Mutations in a nanobody designed against HPr

The target was the bacterial phosphocarrier protein HPr: MIETKIKIINKLGLHARASAKFVSTTSRFQSHIEVIKDSQTVNGKSIMGVMMLAANKGCELTLRIEGPDEVEMEKAVVDLINNCFGEPE

The starting nanobody, numbered sequentially and not by an antibody scheme, was: QLQLVESGGGLVQAGGSLRLSCTASGSYNAIGWFRQGPGKEREFVAYIKVKTGSPYYADSVKGRFTISRDNAKNTLYLQMNSLKSEDTAVYYCAADDAADGDVDVWGKGTRVTVSS

Predicted starting complex, target first:
């Protein structure tokens, strides 16, 4: 199991389009992922769950990843977030 | 097991209005609408969080579409006004299963065609 803290850096945060890209990325992997904001925990493979977090720029998330490809999943998700979900800002 | 059934789709002229319904047979934390136009990827339209009742909209529909929920009937509505040809799509109701937060649940969709 991997547990990683990461900050949301893109202007609009985990809005609908970013949430869809997040889930598209996580869904490629076999491992389970939970996304934790404050005291809320959601399934990181559920677009409805991820959107419910309403994580804005500057928000810190904890990613809890467990499975056979957890290292690869963690890298892909971290890279996506740090690249602003593919948005210019 | 959560099940979602959409209705209300049809043919409507540009500038017209249409109201979609989605009846849910279970509990959820968020419920909303997505759509898939011809040759396009499925895209977000609108959703409501159950806890807060707060609506959220895609920029492309903001000001034209209104999402609402009737808790007594466990039914989600999408009021679509000032329809454009670009709104032509199959509209899907989607929700998270409150008893199983691991998976989104999707309806089978209802077709909306906006003619010019």
């Amino acid at each position: 199991m991997i547990e990683t803290k990461i900050k949301i850096i893109n202007k609009l945060g985990l809005h609908a389009r970013a949430s869809a890209k997040f889930v598209s990325t996580t869904s490629r992997f076999q491992s389970h992922i939970e996304v934790i904001k404050d005291s809320q925990t959601v399934n990181g493979k559920s677009i409805m769950g991820v959107m419910m977090l309403a994580a804005n720029k500057g928000c810190e998330l904890t990613l809890r990843i467990e499975g056979p490809d957890e290292v690869e999943m963690e890298k892909a998700v971290v890279d996506l977030i740090n690249n602003c979900f593919g948005e210019p800002e | 097991q959560l099940q979602l059934v959409e209705s209300g789709g049809g043919l409507v002229q540009a500038g017209g209005s249409l109201r979609l319904s989605c009846t849910a047979s279970g509990s959820y934390n968020a419920i909303g609408w997505f759509r898939q136009g011809p040759g396009k990827e499925r895209e977000f339209v609108a959703y409501i969080k159950v806890k807060t009742g707060s609506p959220y909209y895609a920029d492309s529909v903001k000001g034209r579409f209104t999402i609402s929920r009737d808790n007594a009937k466990n039914t989600l509505y999408l009021q679509m006004n000032s329809l454009k040809s670009e709104d032509t799509a199959v509209y899907y109701c989607a929700a998270d299963d409150a008893a199983d937060g691991d998976v989104d649940v999707w309806g089978k969709g209802t077709r909306v065609t906006v003619s010019s």

All structures and changes in binding described here are computational predictions, not experimental observations.

The first variant combined Lys49Trp/Gly101Tyr/Asp104Tyr, in CDR2 and CDR3 of the nanobody, and was predicted to weaken binding. It introduced large aromatic rings, which can bury a lot of surface when they find a matching site. Neither this variant nor the starting design had a reliable placement on HPr, however, so there were no trustworthy contacts to explain the loss. The starting sequence remained the best design so far.

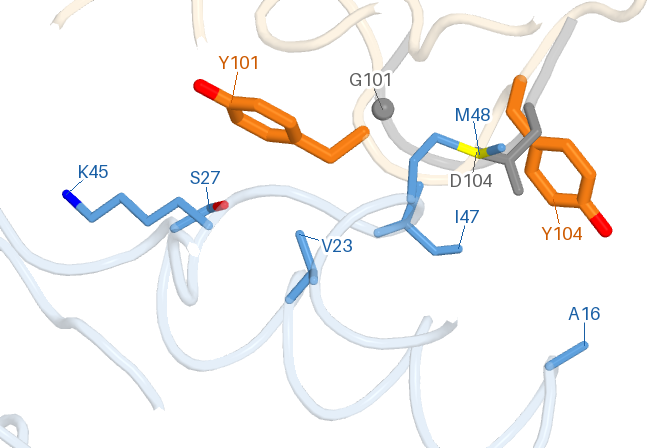
Asp104Tyr and Gly101Tyr are shown near HPr Ala16, Lys45, Ile47 and Met48, with the earlier binder overlaid on the new pose, old side chains in gray, new ones in orange and target residues in blue. The close-ups each come from a single predicted structure, whose polar contacts are dashed; the text follows the consensus of the predictions, so the two can differ.

Asp102Ala, made alone in CDR3, was expected to hurt. It cut an acidic side chain back to a methyl group. The binding mode stayed uncertain, leaving it unclear whether the charge had mattered to the target or to the loop itself.

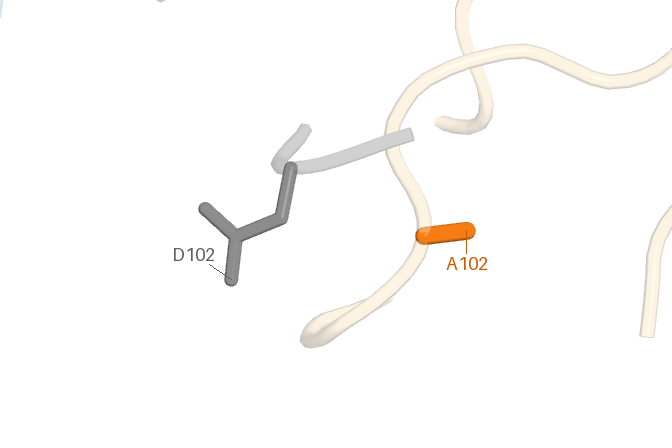
Asp102Ala is shown with the earlier binder overlaid on the new pose and no HPr residue near enough to draw.

Tyr47Val/Lys49Arg/Asp104Leu gave a poorer predicted binder. The variant lost an aromatic ring at the start of CDR2, kept the positive charge nearby and exchanged a CDR3 carboxylate for a hydrophobic group. Without a credible complex, the loss could not be traced to any one of them.

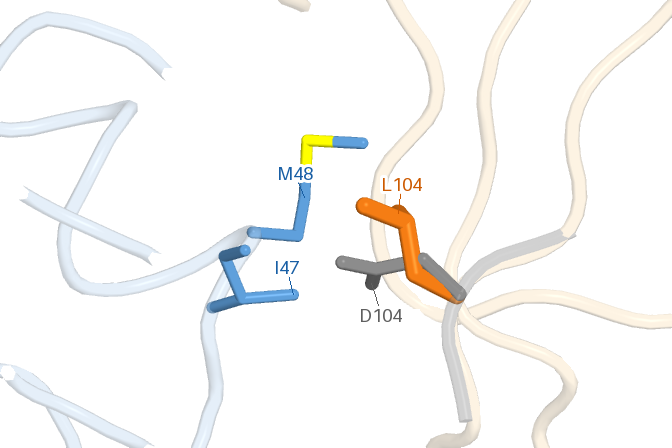
Asp104Leu is shown beside HPr Ile47 and Met48, with the earlier binder superimposed on the new pose.

Ala99Arg, in the middle of CDR3, was predicted to be damaging. A long, positive side chain would have offset some of the charge on this aspartate-rich loop, but the nanobody still found no definite position on the target.

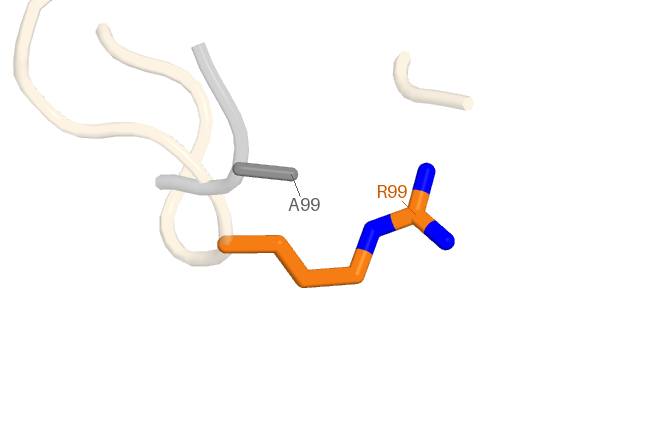
Ala99Arg is shown with no HPr residue within drawing distance.

Gly32Met/Tyr47Leu/Asp102Tyr altered all three CDRs and was expected to hurt. It added bulk at the end of CDR1, replaced the CDR2 tyrosine with an aliphatic side chain and put a ring in place of a CDR3 charge. The more hydrophobic surface did not produce an interpretable interface.

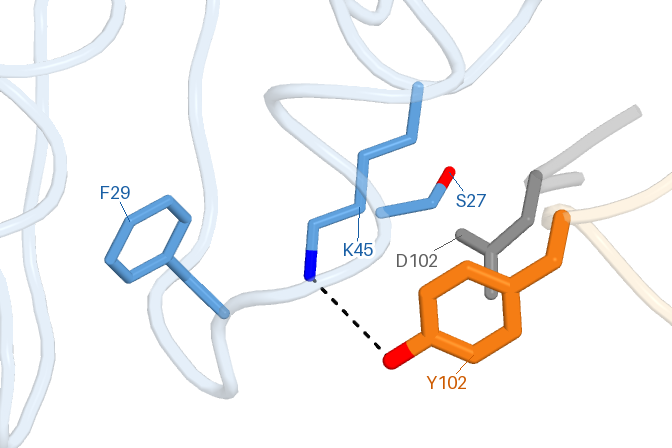
Asp102Tyr is shown near HPr Ser27, Phe29 and Lys45, with the earlier binder overlaid on the new pose.

Gly32Ile on its own was predicted to weaken binding. A branched side chain needs more room than glycine and restricts the backbone, either of which might have been unwelcome at the end of CDR1. The docking was too uncertain to test those ideas.

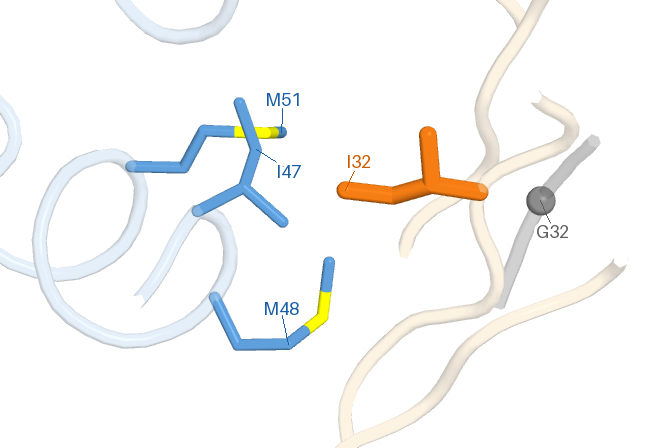
Gly32Ile is shown with HPr Ile47, Met48 and Met51, the earlier binder being aligned to the new pose.

Tyr47Glu was predicted to be damaging. This variant isolated the nanobody's position 47, replacing a broad aromatic face with a flexible acid. The result suggested that tyrosine suited the site better than glutamate, although no dependable contacts showed why.

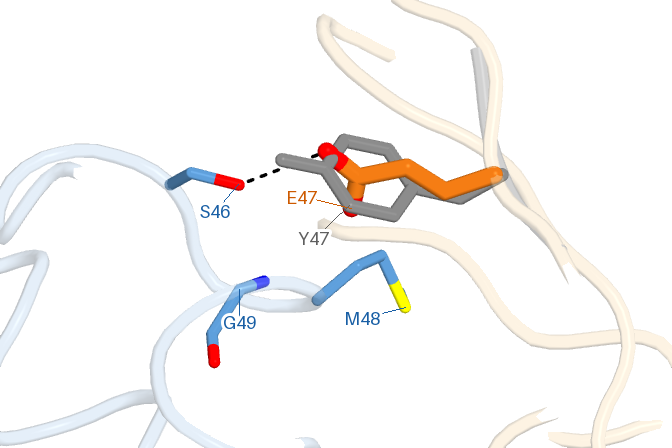
Tyr47Glu is shown near HPr Ser46, Met48 and Gly49, with the earlier binder superimposed on the new pose.

Asn29Arg/Asp102Glu/Val103Ala was predicted to be tolerated, with binding essentially unchanged. CDR1 gained a positive charge, while CDR3 kept an acid at position 102 and lost some bulk beside it. The orientation on HPr remained unresolved, and the mutations were not carried forward.

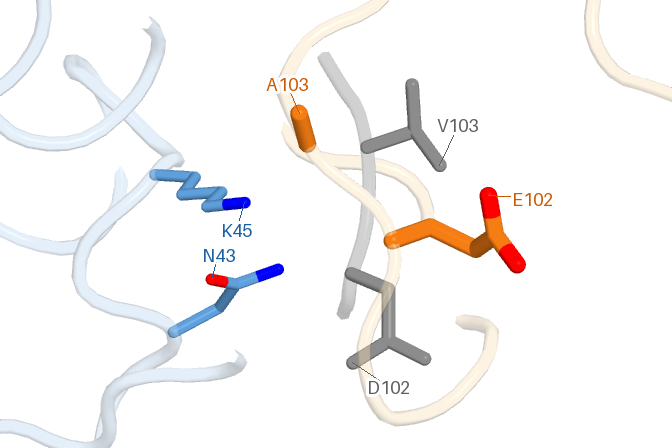
Asp102Glu and Val103Ala are shown with HPr Asn43 and Lys45.

Ile31Asp/Tyr47Met/Val103Leu made a poorer predicted binder. The CDR1 residue at position 31 commonly points into the core of a nanobody, where an aspartate would be costly. That was only one possible cause, since CDR2 and CDR3 changed too and the complex was ill defined.

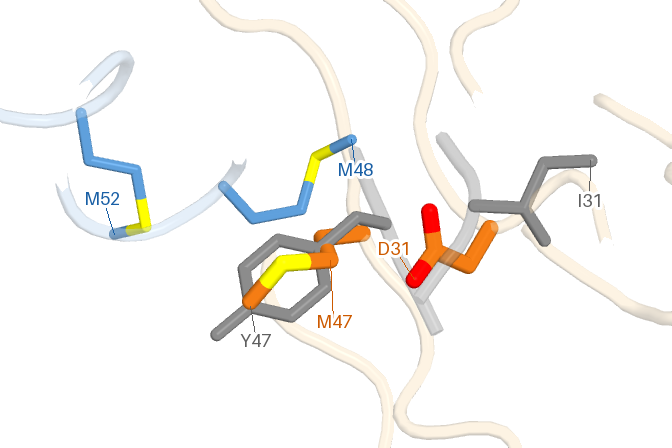
Tyr47Met and Ile31Asp are shown with HPr Met48 and Met52, the earlier binder being overlaid on the new pose.

Asp104Lys reversed a charge near the end of CDR3 and was expected to hurt. As a single mutation, it pointed to a preference for the short acid over a long base, though there was still no reliable pose in which to identify a partner.

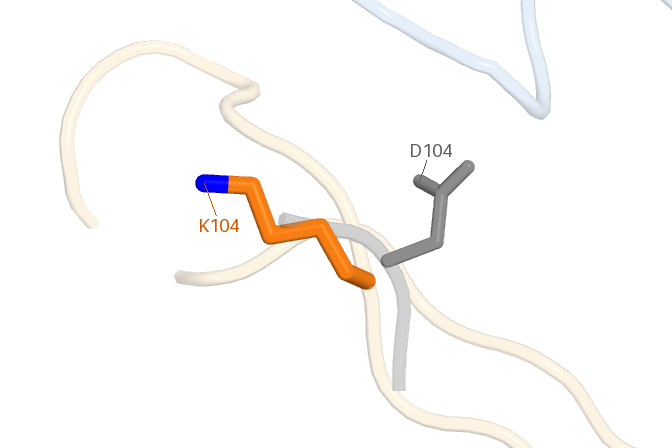
Asp104Lys is shown with the earlier binder aligned to the new pose and no target residue close enough to include.

Asn29Phe/Ile31Val/Asp104Met was predicted to weaken binding. It made polar positions in CDR1 and CDR3 hydrophobic and shortened the side chain at position 31. The uncertain geometry offered no explanation, but the result matched those of the earlier variants that had given up the nanobody's Asp104.

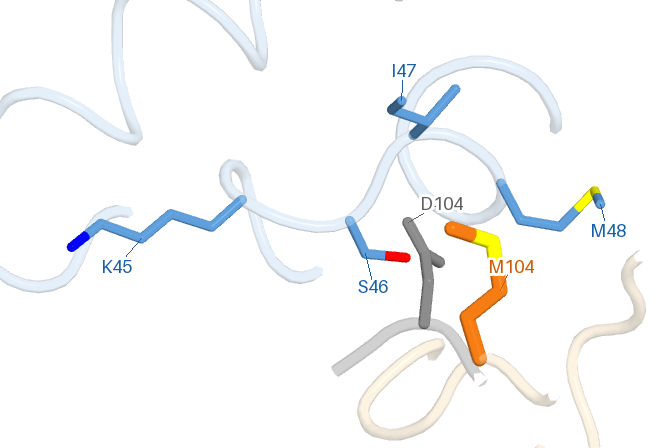
Asp104Met is shown beside HPr Lys45, Ser46, Ile47 and Met48.

Lys49Arg, alone in CDR2, was predicted to be tolerated but brought no gain. The exchange preserved both the positive charge and the long reach, which may be why it mattered so little. It did not settle the binding mode and was not kept.

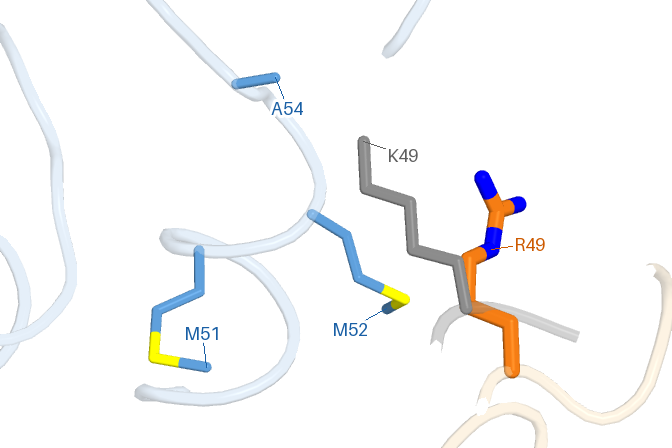
Lys49Arg is shown with HPr Met51, Met52 and Ala54.

Gly101Val was predicted to be damaging. Valine branches close to the backbone and might have limited the shapes available to CDR3, but no well-defined complex supported that inference. The starting sequence was still the best design so far.

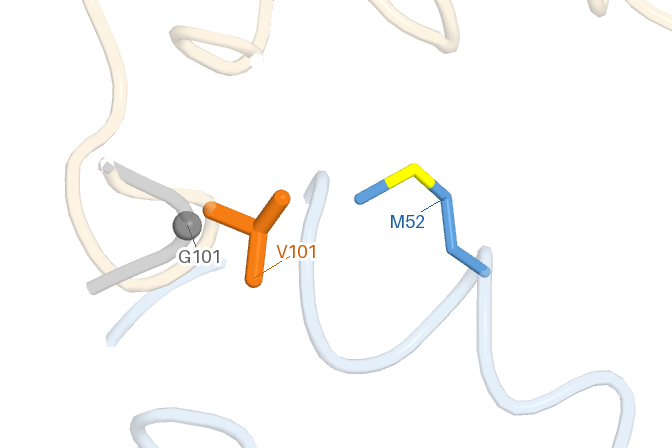
Gly101Val is shown near HPr Met52, with the earlier binder superimposed on the new pose.

Ala30Arg, in CDR1, was predicted to strengthen binding greatly. The nanobody now took up a well-defined position, with the new arginine hydrogen bonding to the backbone of HPr Thr41, a strand residue. An alanine side chain has neither the length nor a donor group for such a bond. Reaching the target's backbone plausibly helped to fix the orientation, although the gain may have reflected the whole interface that appeared with it. This variant became the best design so far.

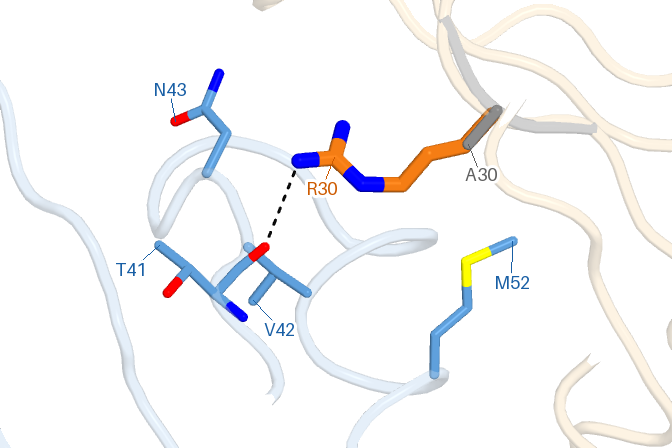
Ala30Arg is shown with HPr Thr41, Val42, Asn43 and Met52, the earlier binder being overlaid on the new pose.

Tyr47Phe/Tyr56Ala/Asp96Glu, added to the Arg30 design, was expected to hurt. In CDR2, Tyr47 had hydrogen bonded to HPr Gln40 while resting against HPr Met52. Phenylalanine kept the methionine contact but lacked the hydroxyl for the bond. The nanobody's Tyr56 had both bonded to and lain against the same glutamine, which alanine only grazed. In CDR3, Asp96 had sat against HPr Met48, whereas the longer glutamate merely brushed the target's Asn43, Ser46 and Met48. Each mutation gave up an interaction, so none could be singled out, and all were discarded.

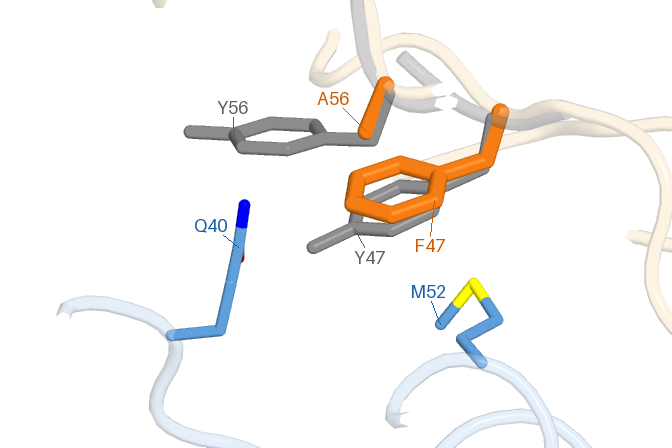
Tyr47Phe and Tyr56Ala are shown with HPr Gln40 and Met52.

Asn29Ser/Val50Ala/Gly101Glu was predicted to be tolerated, leaving binding about level with the Arg30 design. The nanobody's positions 29 and 50, in CDR1 and CDR2, made no persistent contact with the target before or after. Its residue 101 hydrogen bonded to HPr Asn43 through the main chain, and glutamate did so just as glycine had. The neutral result probably reflected how little these side chains contributed to the interface. The best design so far did not change.

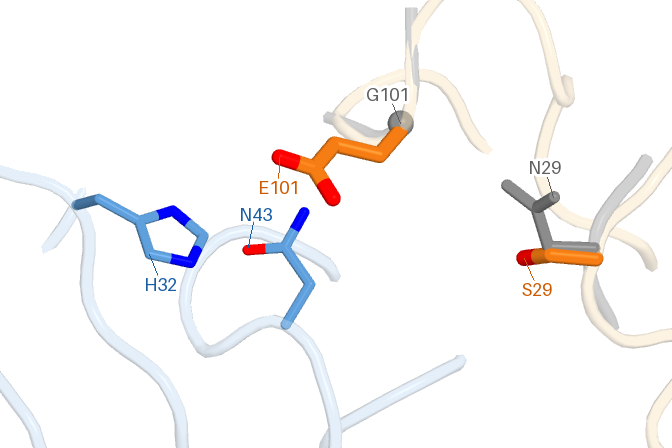
Gly101Glu and Asn29Ser are shown with HPr His32 and Asn43.

Arg30Lys was predicted to be advantageous. Where the CDR1 arginine had bonded to the backbone of HPr Thr41, the lysine lay against HPr Met52. Its flexible run of methylene groups may have fitted the methionine better while preserving the positive charge. Elsewhere, the nanobody's Tyr56 lost its hydrogen bond to HPr Gln40, and its Asp96 lost close packing with HPr Met48, so the contacts explained the gain only in part. Lys30 was carried forward in the new best design so far.

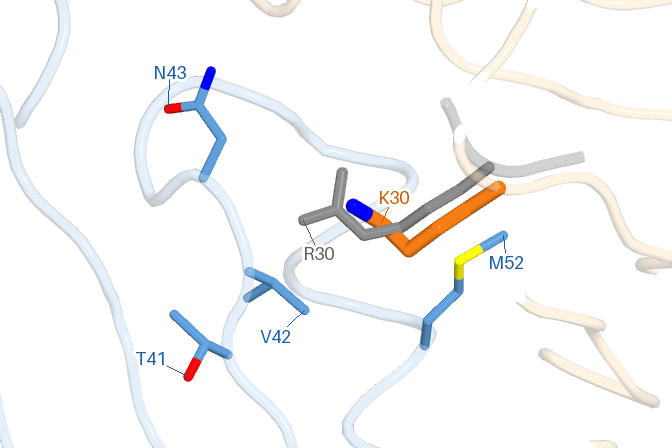
Arg30Lys is shown with HPr Thr41, Val42, Asn43 and Met52.

Asp96Asn/Gly101Glu/Asp102Ala, all in CDR3 of the Lys30 design, gave a better predicted binder. Asn96 settled against HPr Met48, which the aspartate had only skimmed, perhaps because a neutral amide is easier to bury beside methionine than a carboxylate. The nanobody's residue 101 lost its main-chain hydrogen bond to HPr Asn43 and made only glancing contact with that residue and HPr Ser46. Its residue 102 also gave up a bond to HPr Asn43, with the alanine packing against HPr Lys45 instead. Improved packing may have outweighed the lost bonds, but no single mutation could take the credit. Asp102Ala alone had been expected to hurt the starting design, so its effect may have depended on the surrounding sequence or been offset by its companions. All three mutations were kept.

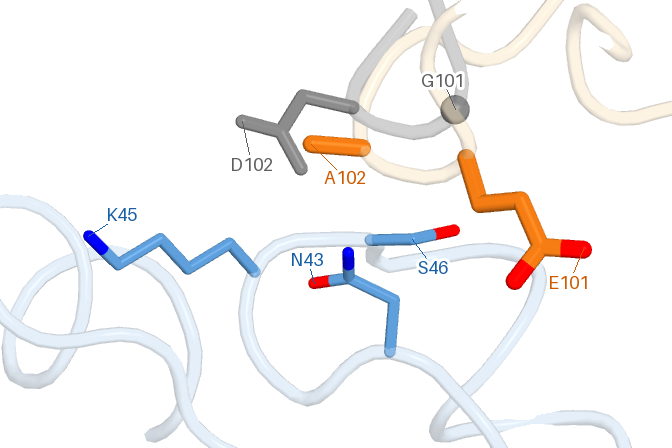
Asp102Ala and Gly101Glu are shown with HPr Asn43, Lys45 and Ser46.

The best design overall carried Ala30Lys/Asp96Asn/Gly101Glu/Asp102Ala. It was a far better predicted binder than the start and had a confidently modelled interface. Its sequence was: QLQLVESGGGLVQAGGSLRLSCTASGSYNKIGWFRQGPGKEREFVAYIKVKTGSPYYADSVKGRFTISRDNAKNTLYLQMNSLKSEDTAVYYCAANDAADEAVDVWGKGTRVTVSS

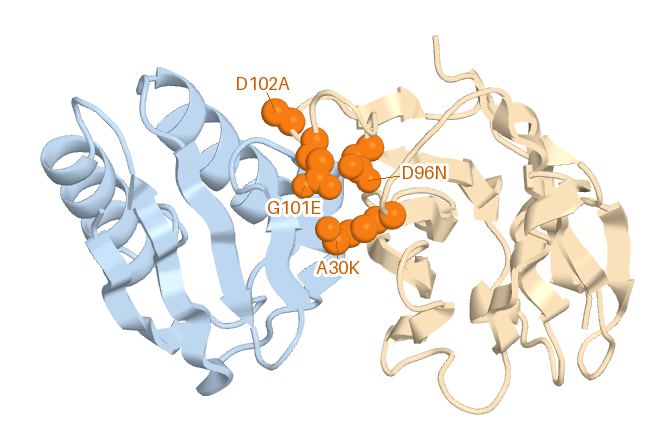
The whole final complex is shown with HPr in pale blue, the nanobody in pale orange and the side chains that differ from the start as orange spheres.

Taken together, the predictions favored a binder that covered HPr's helical methionines, Met48, Met51 and Met52, with aromatic and other uncharged side chains. Much of that cover came from unmutated nanobody residues. Phe34 lay against all three methionines, Phe44 met HPr Met52 and Ala54, and Ala94 and Trp106 joined the new Asn96 around HPr Met48. At the nanobody's position 30, the only site where single mutations improved predicted binding, the preference was for a long, positive hydrogen-bond donor. Lysine did best, and in the final complex it both touched HPr Met52 and bonded to the backbone of HPr Thr41.

Around that patch, the predictions favored well-placed polar groups. The nanobody's framework Glu41 bonded to HPr His15 and the backbone of HPr Ala16 and Arg17, while its Asp104 bonded to HPr Ser46 and the backbone of HPr Ile47 and Met48. Both target sites lie where a helix begins, and the exposed backbone amides at such places suit a carboxylate. The nanobody's Tyr47 supplied a ring for HPr Met52 and a hydroxyl for HPr Gln40, against which its Tyr56 also packed. A small alanine at binder position 102 fitted against HPr Lys45 in the final combination.

The predictions argued against replacing the nanobody's Tyr47 or Asp104, since every variant that did so was a poorer predicted binder, although only Tyr47Glu and Asp104Lys were tried alone. Gly32Ile, Ala99Arg and Gly101Val were also disfavored in the starting design. What fared best was an intact aromatic face over the methionines, acids at the starts of the helices and a long basic side chain reaching from CDR1 to the target's strand.